# Fitting an antibody to a HicB family protein

How can an antibody cover a patch of oily side chains while satisfying the polar groups among them? This site on a HicB family protein mixes leucines and aromatic rings with backbone carbonyls and amides. Burying hydrocarbon is generally favorable, but a polar group that loses its water needs a new hydrogen-bond partner.

Target sequence: MKSRNMMAALWEEGGGYVAACPELGVASCGRTPADALSNLKDAVDLYMENARALGFADDLEGALLARRKFASTFEVEG

Starting antibody Fv: VH: QVQLVQSGAEVKKPGASVKVSCKAFGYTFTDDVIHWVRQAPGQGLEWVGWINPKKGITRYAQKFQGRVTMTRDTSISTAYMELSRLRSDDTAVYYCARLEIREKFLLDSWGQGTMVTVSS VL: DIQMTQSPSSVSASVGDRVTIACQASQYILENLNWYQQRPGKAPQLLIYAAFLLQSGVPSRFSGSGSGTDFTLTINSLQPEDFATYYCQQNRSTILTFGGGTKLEIK

Computed backbone of the complex, before any changes:
Amino acid sequence: MKSRNMMAALWEEGGGYVAACPELGVASCGRTPADALSNLKDAVDLYMENARALGFADDLEGALLARRKFASTFEVEG
Amino acid sequence: QVQLVQSGAEVKKPGASVKVSCKAFGYTFTDDVIHWVRQAPGQGLEWVGWINPKKGITRYAQKFQGRVTMTRDTSISTAYMELSRLRSDDTAVYYCARLEIREKFLLDSWGQGTMVTVSS
Amino acid sequence: DIQMTQSPSSVSASVGDRVTIACQASQYILENLNWYQQRPGKAPQLLIYAAFLLQSGVPSRFSGSGSGTDFTLTINSLQPEDFATYYCQQNRSTILTFGGGTKLEIK
Repeated sequence: MKSRNMMAALWEEGGGYVAACPELGVASCGRTPADALSNLKDAVDLYMENARALGFADDLEGALLARRKFASTFEVEG
Repeated sequence: QVQLVQSGAEVKKPGASVKVSCKAFGYTFTDDVIHWVRQAPGQGLEWVGWINPKKGITRYAQKFQGRVTMTRDTSISTAYMELSRLRSDDTAVYYCARLEIREKFLLDSWGQGTMVTVSS
Repeated sequence: DIQMTQSPSSVSASVGDRVTIACQASQYILENLNWYQQRPGKAPQLLIYAAFLLQSGVPSRFSGSGSGTDFTLTINSLQPEDFATYYCQQNRSTILTFGGGTKLEIK
């Protein structure tokens, strides 16, 4: 099975960390960034398993196979 | 603004069948899954099954296997749930709900419910 | 199937109180747990997803926590509109199951 890189955004929240996958809108948390990311990987794997079971894997593969993925930060007035 | 509008209340005798409709508005009907959930008076929520409207694929709770059939008509964006060989303990409000699958796989929009009363 | 056990089945509380509702899964579901609020005569409304994330429009006095098998919903500083029935629900599988519900009543 060919693996694919998924994007993750992580931030601190409530004494722990949140990890989110923007392509799928899936999120998890953990006590450390590594824990949050590991939990996110498990959640994404399950999400894809359920998409296949529901008959929607083909509909999602285009977004998941996107190759030019970029991340950045930007300044806002706060 | 997703909206699911269900057919009206039904009164049936034991042994009969009922077919509840659920018409979808505000999204592309074939892009998401429709779940059916029921709630007997004073009781909790009980999952009945789901249908993928694009492919017609279904999955039913074991309890209802053999008695429930879920179908759809994509030309009018409508899902159906038919329950046969009705018993008094099938008396419940039956909800349809959209499982959005583009972002979070959540039941984020529910129909108003259809009361089905089974009495002898 | 994954069984969901919810406790307590009912709780009486006053406006301004903090209430905690528990939900336990029969097997590990990671963070695949949602919470719903249902007012009398209305359809359930999604409140929290992924165990701890608030659905859009949900007040910050609601929070969720837990992972694996043990989960909680906490309502800080109860408001009159919070008196309703709350359900947990797992979505680790496409076969969904709900907890038995917790009715929150005004004392």

All structures here are computer models, and every effect on binding is predicted from them rather than measured. Antibody residues carry HC (heavy chain) or LC (light chain) and are numbered sequentially along each chain; residues without a prefix belong to the target. Each mutant is compared with the parent sequence, the best design so far.

## The helical face around Y47 and L54

HC R102, in CDR-H3, only grazes Y47 and L60. What does the hydrophobic mutation HC R102I do?

Result: Predicted binding is essentially unchanged. The new residue hydrogen-bonds to Y47 through its backbone, but this brings no evident advantage.

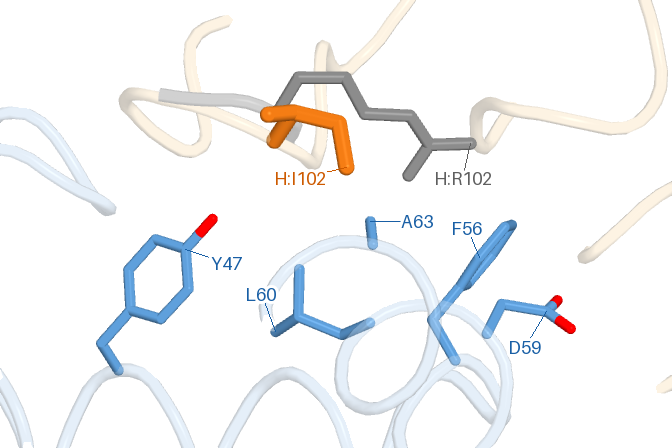
HC R102I near Y47 and L60, with the old side chain gray, the new one orange and target residues blue. Only one of the repeated predictions is pictured each time, with dashes for its possible hydrogen bonds; some don't hold up in repeat predictions, and the text doesn't count them.

HC N52, in CDR-H2, hydrogen-bonds to the backbone of L54 and rests against F56. What happens when HC N52G removes its side chain?

Result: Predicted binding is reduced. The mutant cannot be placed reliably on the target, so the loss of those contacts is only a likely explanation.

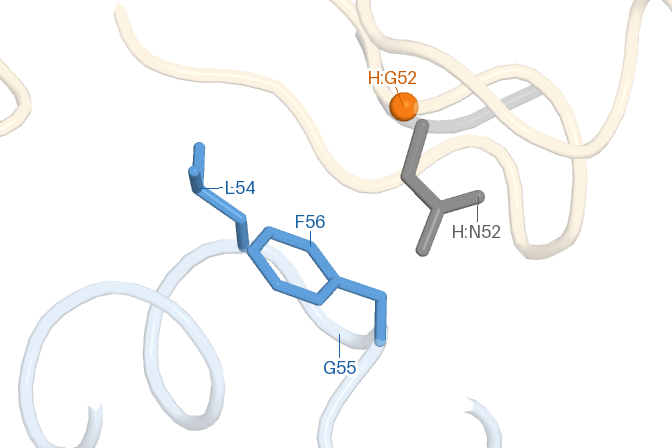
HC N52G beside L54, G55 and F56.

How does HC N52M fare, with a flexible, nonpolar chain where asparagine meets L54 and F56?

Result: This mutation also reduces predicted binding and leaves the complex uncertain. Methionine offers packing surface but presumably cannot replace the amide's hydrogen bond.

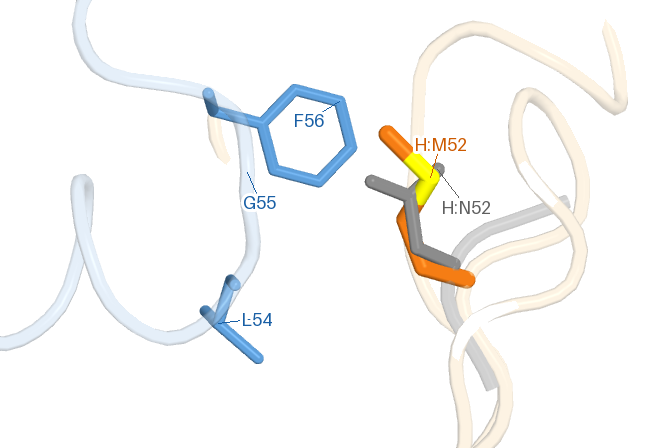
HC N52M beside L54, G55 and F56.

LC N32, in CDR-L1, hardly reaches L46. What follows from the much larger ring of LC N32W?

Result: Predicted binding stays about the same. Tryptophan lies against L46 and Y47, and LC L30 gains contact with L46, so added contact alone does not explain the outcome.

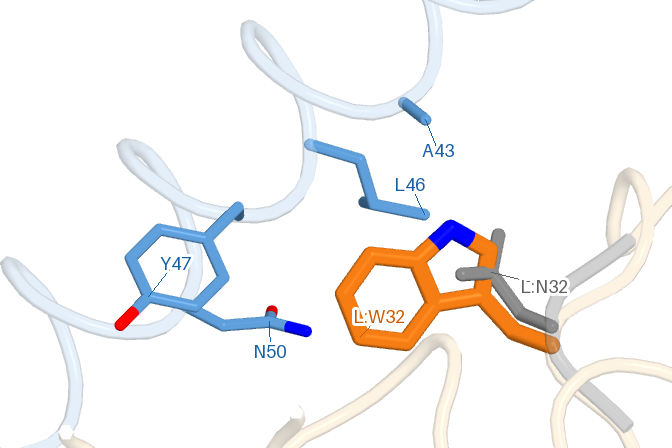
LC N32W near A43, L46, Y47 and N50.

HC W50 covers A53 and L54. What is the effect of exchanging its ring for a slender chain in HC W50M?

Result: Predicted binding is reduced, and no dependable arrangement emerges. The broad indole may shield this nonpolar patch better than methionine can.

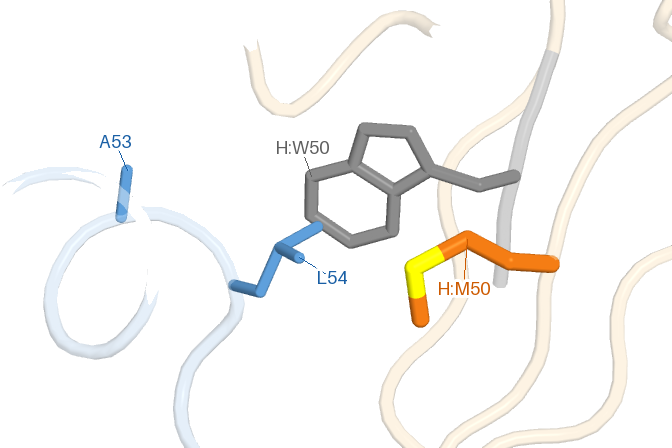
HC W50M beside A53 and L54.

## The L24–G25 loop and the neighboring helices

HC R102 skims Y47 and L60, while HC K104 brushes L24, G25 and Y47. What if HC R102K and HC K104R swap these positive side chains?

Result: The swap leaves predicted binding effectively unchanged. HC K102 grazes L24 and Y47, and HC R104 hydrogen-bonds to the A27 backbone, perhaps merely replacing a bond to water.

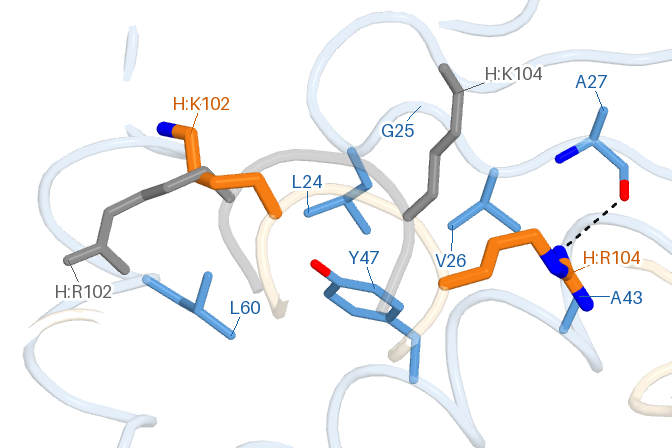
HC R102K and HC K104R near L24, A27, Y47 and L60.

What happens when HC K104G deletes the lysine side chain lying loosely by L24, G25 and Y47?

Result: Predicted binding is improved, and this mutant becomes the parent sequence. HC G104 forms a backbone-to-backbone hydrogen bond with L24, and the backbones of HC G104 and HC F105 both bond to Y47. Glycine's small size and flexibility probably let CDR-H3 settle against the target.

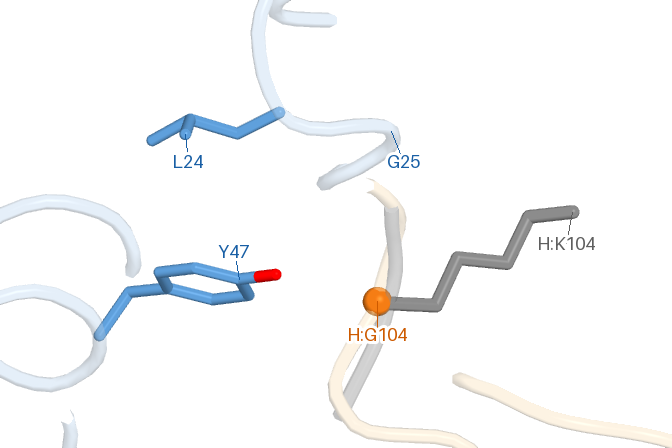
HC K104G beside L24, G25 and Y47.

Leucine is close to asparagine in shape but nonpolar. How does HC N52L perform at the contact with F56 and the L54 backbone?

Result: Predicted binding is greatly reduced, with no trustworthy model of the complex. Glycine, methionine and leucine all lack the side-chain amide, which suggests that its hydrogen bond matters.

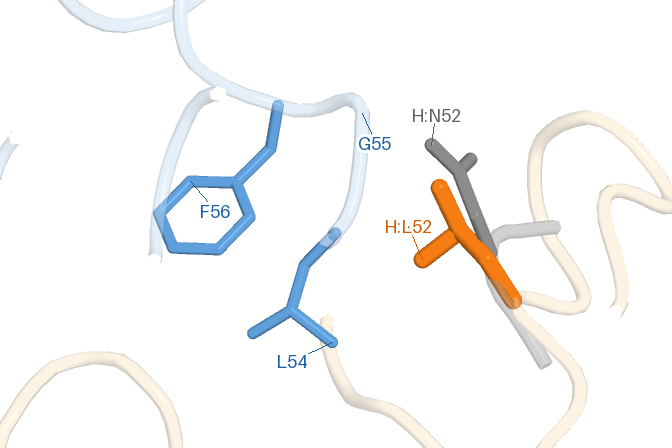
HC N52L beside L54, G55 and F56.

HC D31, in CDR-H1, makes only glancing contact with F56. What does HC D31W change?

Result: Predicted binding is about the same. Tryptophan also scarcely meets F56, so this position may be too peripheral to use a large ring.

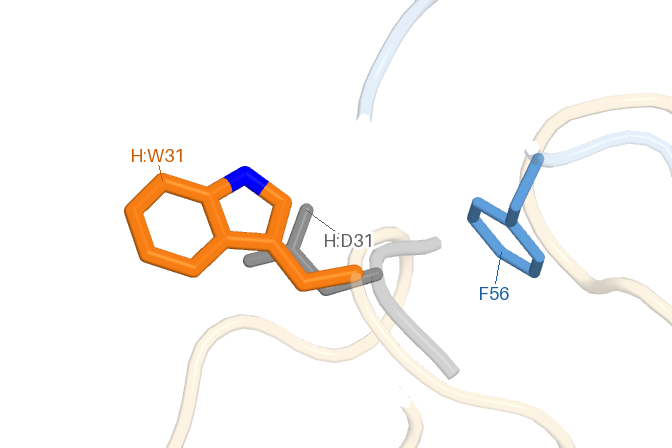
HC D31W near F56.

LC R92, in CDR-L3, leans on L46 and hydrogen-bonds to N50 through its own backbone. What comes of the aromatic mutation LC R92Y?

Result: There is no appreciable change in predicted binding. Tyrosine keeps both interactions, although HC F105 loses its backbone bond to Y47.

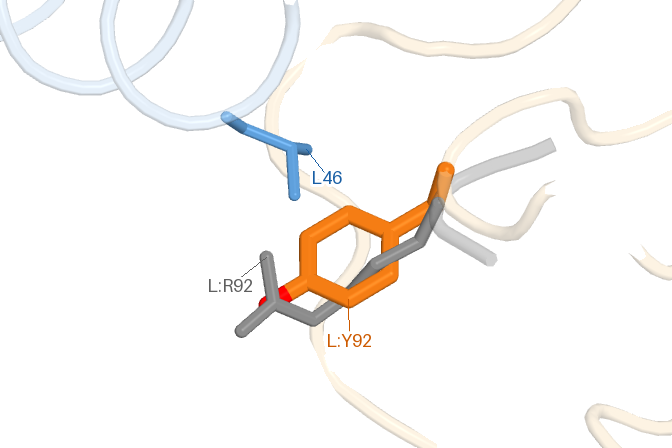
LC R92Y beside L46.

And if LC R92E reverses the charge at this contact with L46 and N50?

Result: Predicted binding is again unchanged. Both interactions persist, and LC E31 gains contact with C29. Charge seems unimportant here, perhaps because all three residues supply the same backbone and some carbon to set against L46.

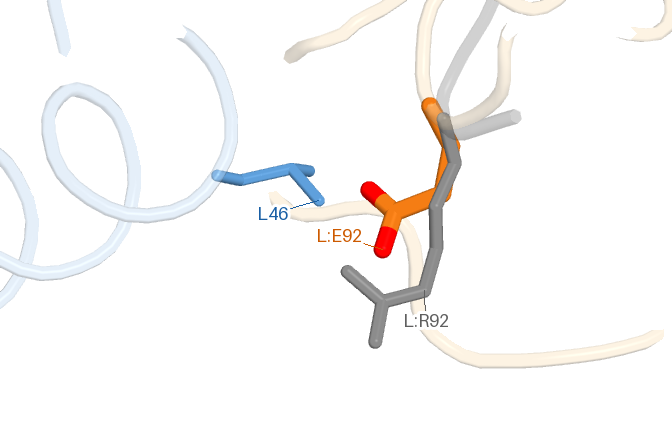
LC R92E beside L46.

HC E103 hydrogen-bonds to Y47 through its backbone. What happens when HC E103F replaces its carboxylate with a ring?

Result: Predicted binding is greatly improved, and the mutation joins the parent sequence. Phenylalanine lies across L24 and G25 in place of the earlier bond. HC K54 also gains contact with F56, and LC Y49 with G25. A nonpolar ring probably suits this leucine–glycine surface better than a charge that prefers water.

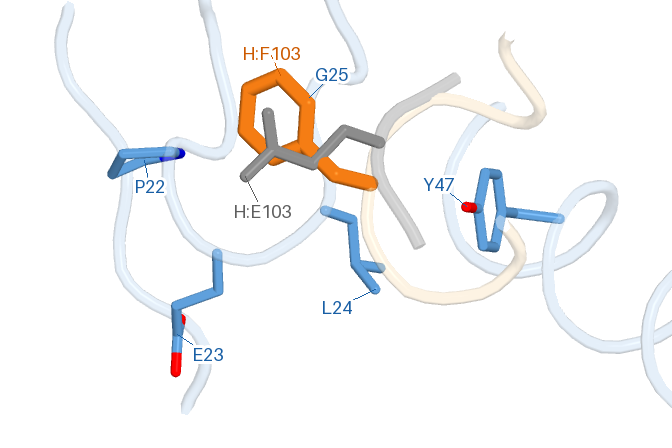
HC E103F near P22, E23, L24, G25 and Y47.

## Where strands and helices meet

LC N32 still has little contact with L46. How does LC N32F affect the new parent sequence?

Result: Predicted binding holds steady. The ring reaches V26, A43 and L46, but as with tryptophan, the extra contacts yield no clear benefit.

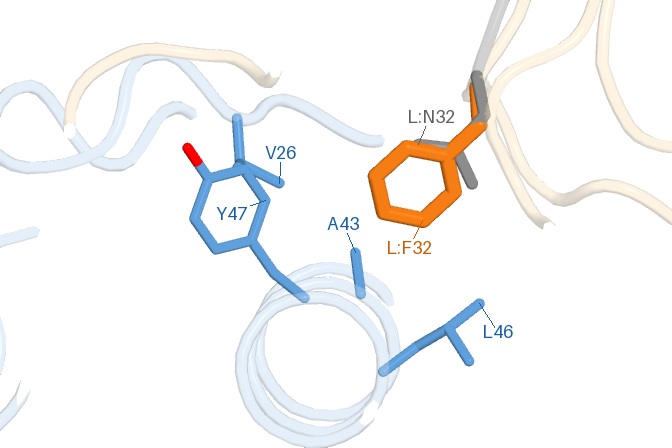
LC N32F among V26, A43, L46 and Y47.

HC L99 only grazes L54, much as LC N32 grazes L46. What if HC L99M and LC N32F are made together?

Result: The pair improves predicted binding, and both enter the parent sequence. HC M99 rests on L54, LC F32 meets V26, A43, L46 and Y47, and LC L53 reaches W11. Since LC N32F alone is neutral, the flexible methionine appears to contribute, but whether it needs the new ring is untested.

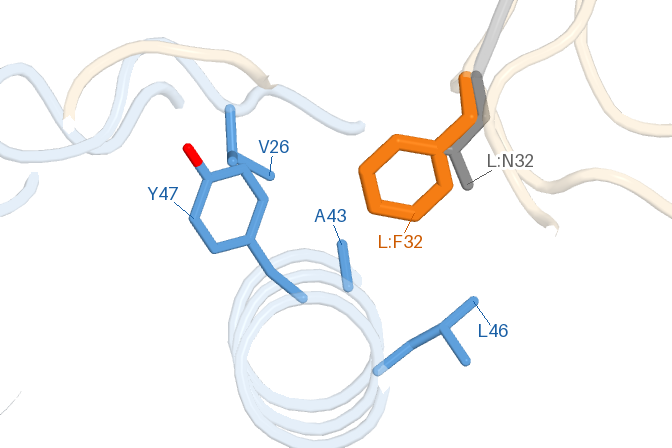
LC N32F among V26, A43, L46 and Y47 in the double mutant.

HC G104 bonds through its backbone to L24 and Y47, and LC L30 now sits against A43. What do HC G104H and LC L30I do together?

Result: Predicted binding is sharply reduced. Both positions keep those contacts, and histidine adds packing and a hydrogen bond to G25. However, HC R102 loses a contact it has acquired with A63, LC F32 loses V26, and LC L53 loses W11. Histidine's bulk may shift the neighboring loops, though the two mutations' effects cannot be separated.

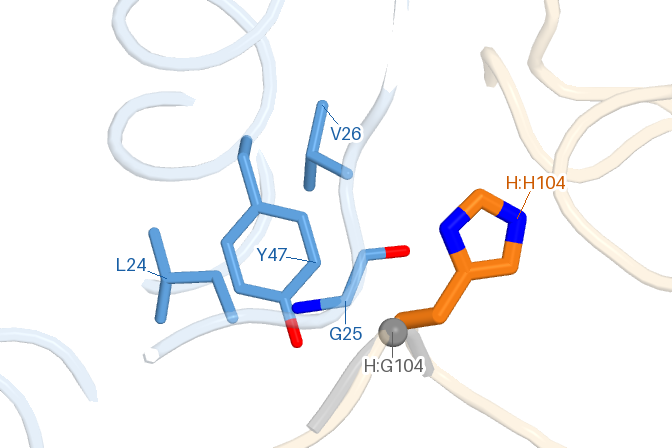
HC G104H beside L24, G25, V26 and Y47.

HC K54 touches F56 and forms a salt bridge with D59. HC F105 nestles among Y47, N50, A51 and L54, with its backbone bonded to Y47. How do HC K54M and HC F105W fare together?

Result: Predicted binding is much reduced. Methionine makes no lasting target contact, while tryptophan hydrogen-bonds to Y47 and touches Y47 and N50 but loses A51 and L54. The missing salt bridge, a poorly fitting larger ring, or both could be responsible.

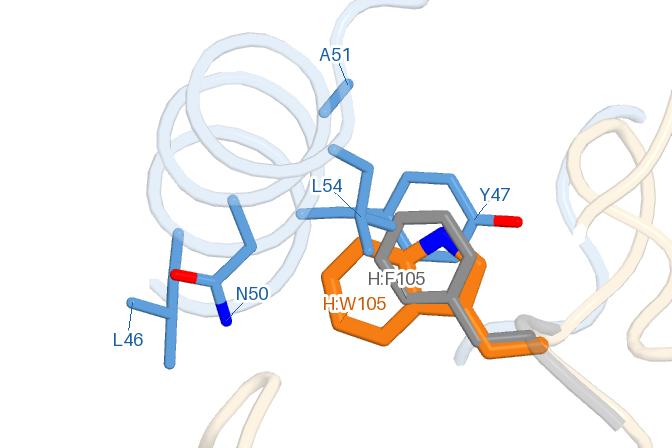
HC F105W among L46, Y47, N50, A51 and L54.

LC S93 lies at the fringe of N50. What does the negative charge of LC S93D do?

Result: Predicted binding is practically unchanged. Aspartate also only brushes N50 and probably stays exposed to water.

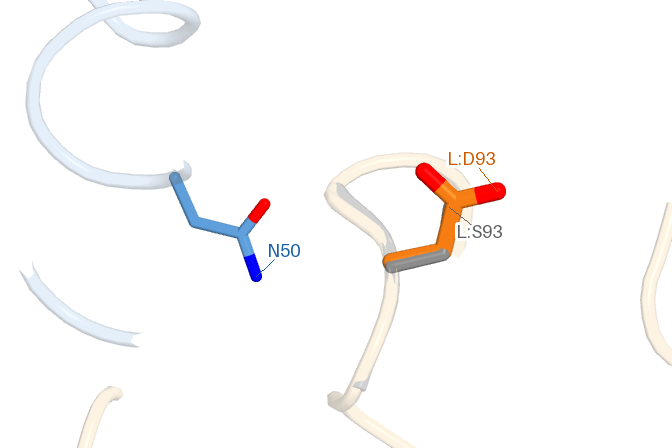
LC S93D near N50.

LC A50, in CDR-L2, lightly touches G25 and A27. What happens when LC A50L enlarges it?

Result: The mutation reduces predicted binding. Leucine reaches V26 and HC W50 regains contact with A53, but HC F103 loses L24, and HC R102 loses L60 and A63. The extra bulk may push CDR-H3 out of position.

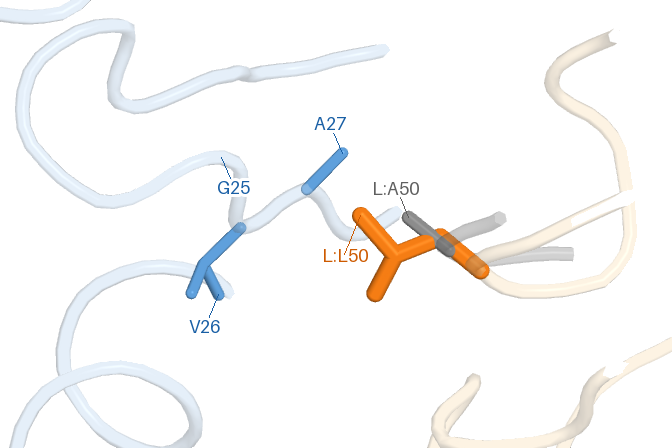
LC A50L beside G25, V26 and A27.

## The whole interface

The best design carries HC L99M, HC E103F, HC K104G and LC N32F. Its predicted binding is greatly improved over the start, and its interface is modelled with confidence.

Final sequence: VH: QVQLVQSGAEVKKPGASVKVSCKAFGYTFTDDVIHWVRQAPGQGLEWVGWINPKKGITRYAQKFQGRVTMTRDTSISTAYMELSRLRSDDTAVYYCARMEIRFGFLLDSWGQGTMVTVSS VL: DIQMTQSPSSVSASVGDRVTIACQASQYILEFLNWYQQRPGKAPQLLIYAAFLLQSGVPSRFSGSGSGTDFTLTINSLQPEDFATYYCQQNRSTILTFGGGTKLEIK

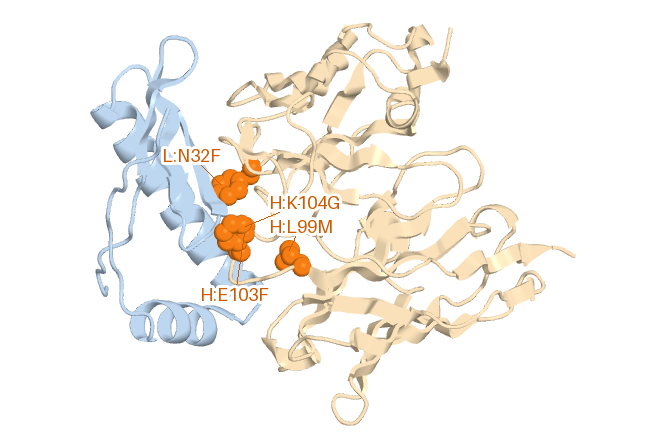
The final complex, with the target pale blue, the antibody pale orange and side chains that differ from the start as orange spheres.

The predictions favor a binder that pairs close backbone hydrogen bonding with well-fitted nonpolar side chains. At the L24–G25 loop, that means a hydrophobic ring at HC 103 and glycine at HC 104, with the CDR-H3 backbone bonding to L24 and Y47. Around L54, they favor a broad aromatic at HC 50 and the asparagine amide at HC 52. Methionine at HC 99 is favored together with phenylalanine at LC 32.

The predictions argue against removing the HC N52 amide, slimming HC W50 or enlarging LC A50. On the weaker evidence of double mutants, they also favor avoiding bulk at HC 104, keeping phenylalanine at HC 105 and preserving the salt bridge from HC K54 to D59. HC 31, HC 102, LC 92 and LC 93 tolerate the substitutions tried, with no predicted gain.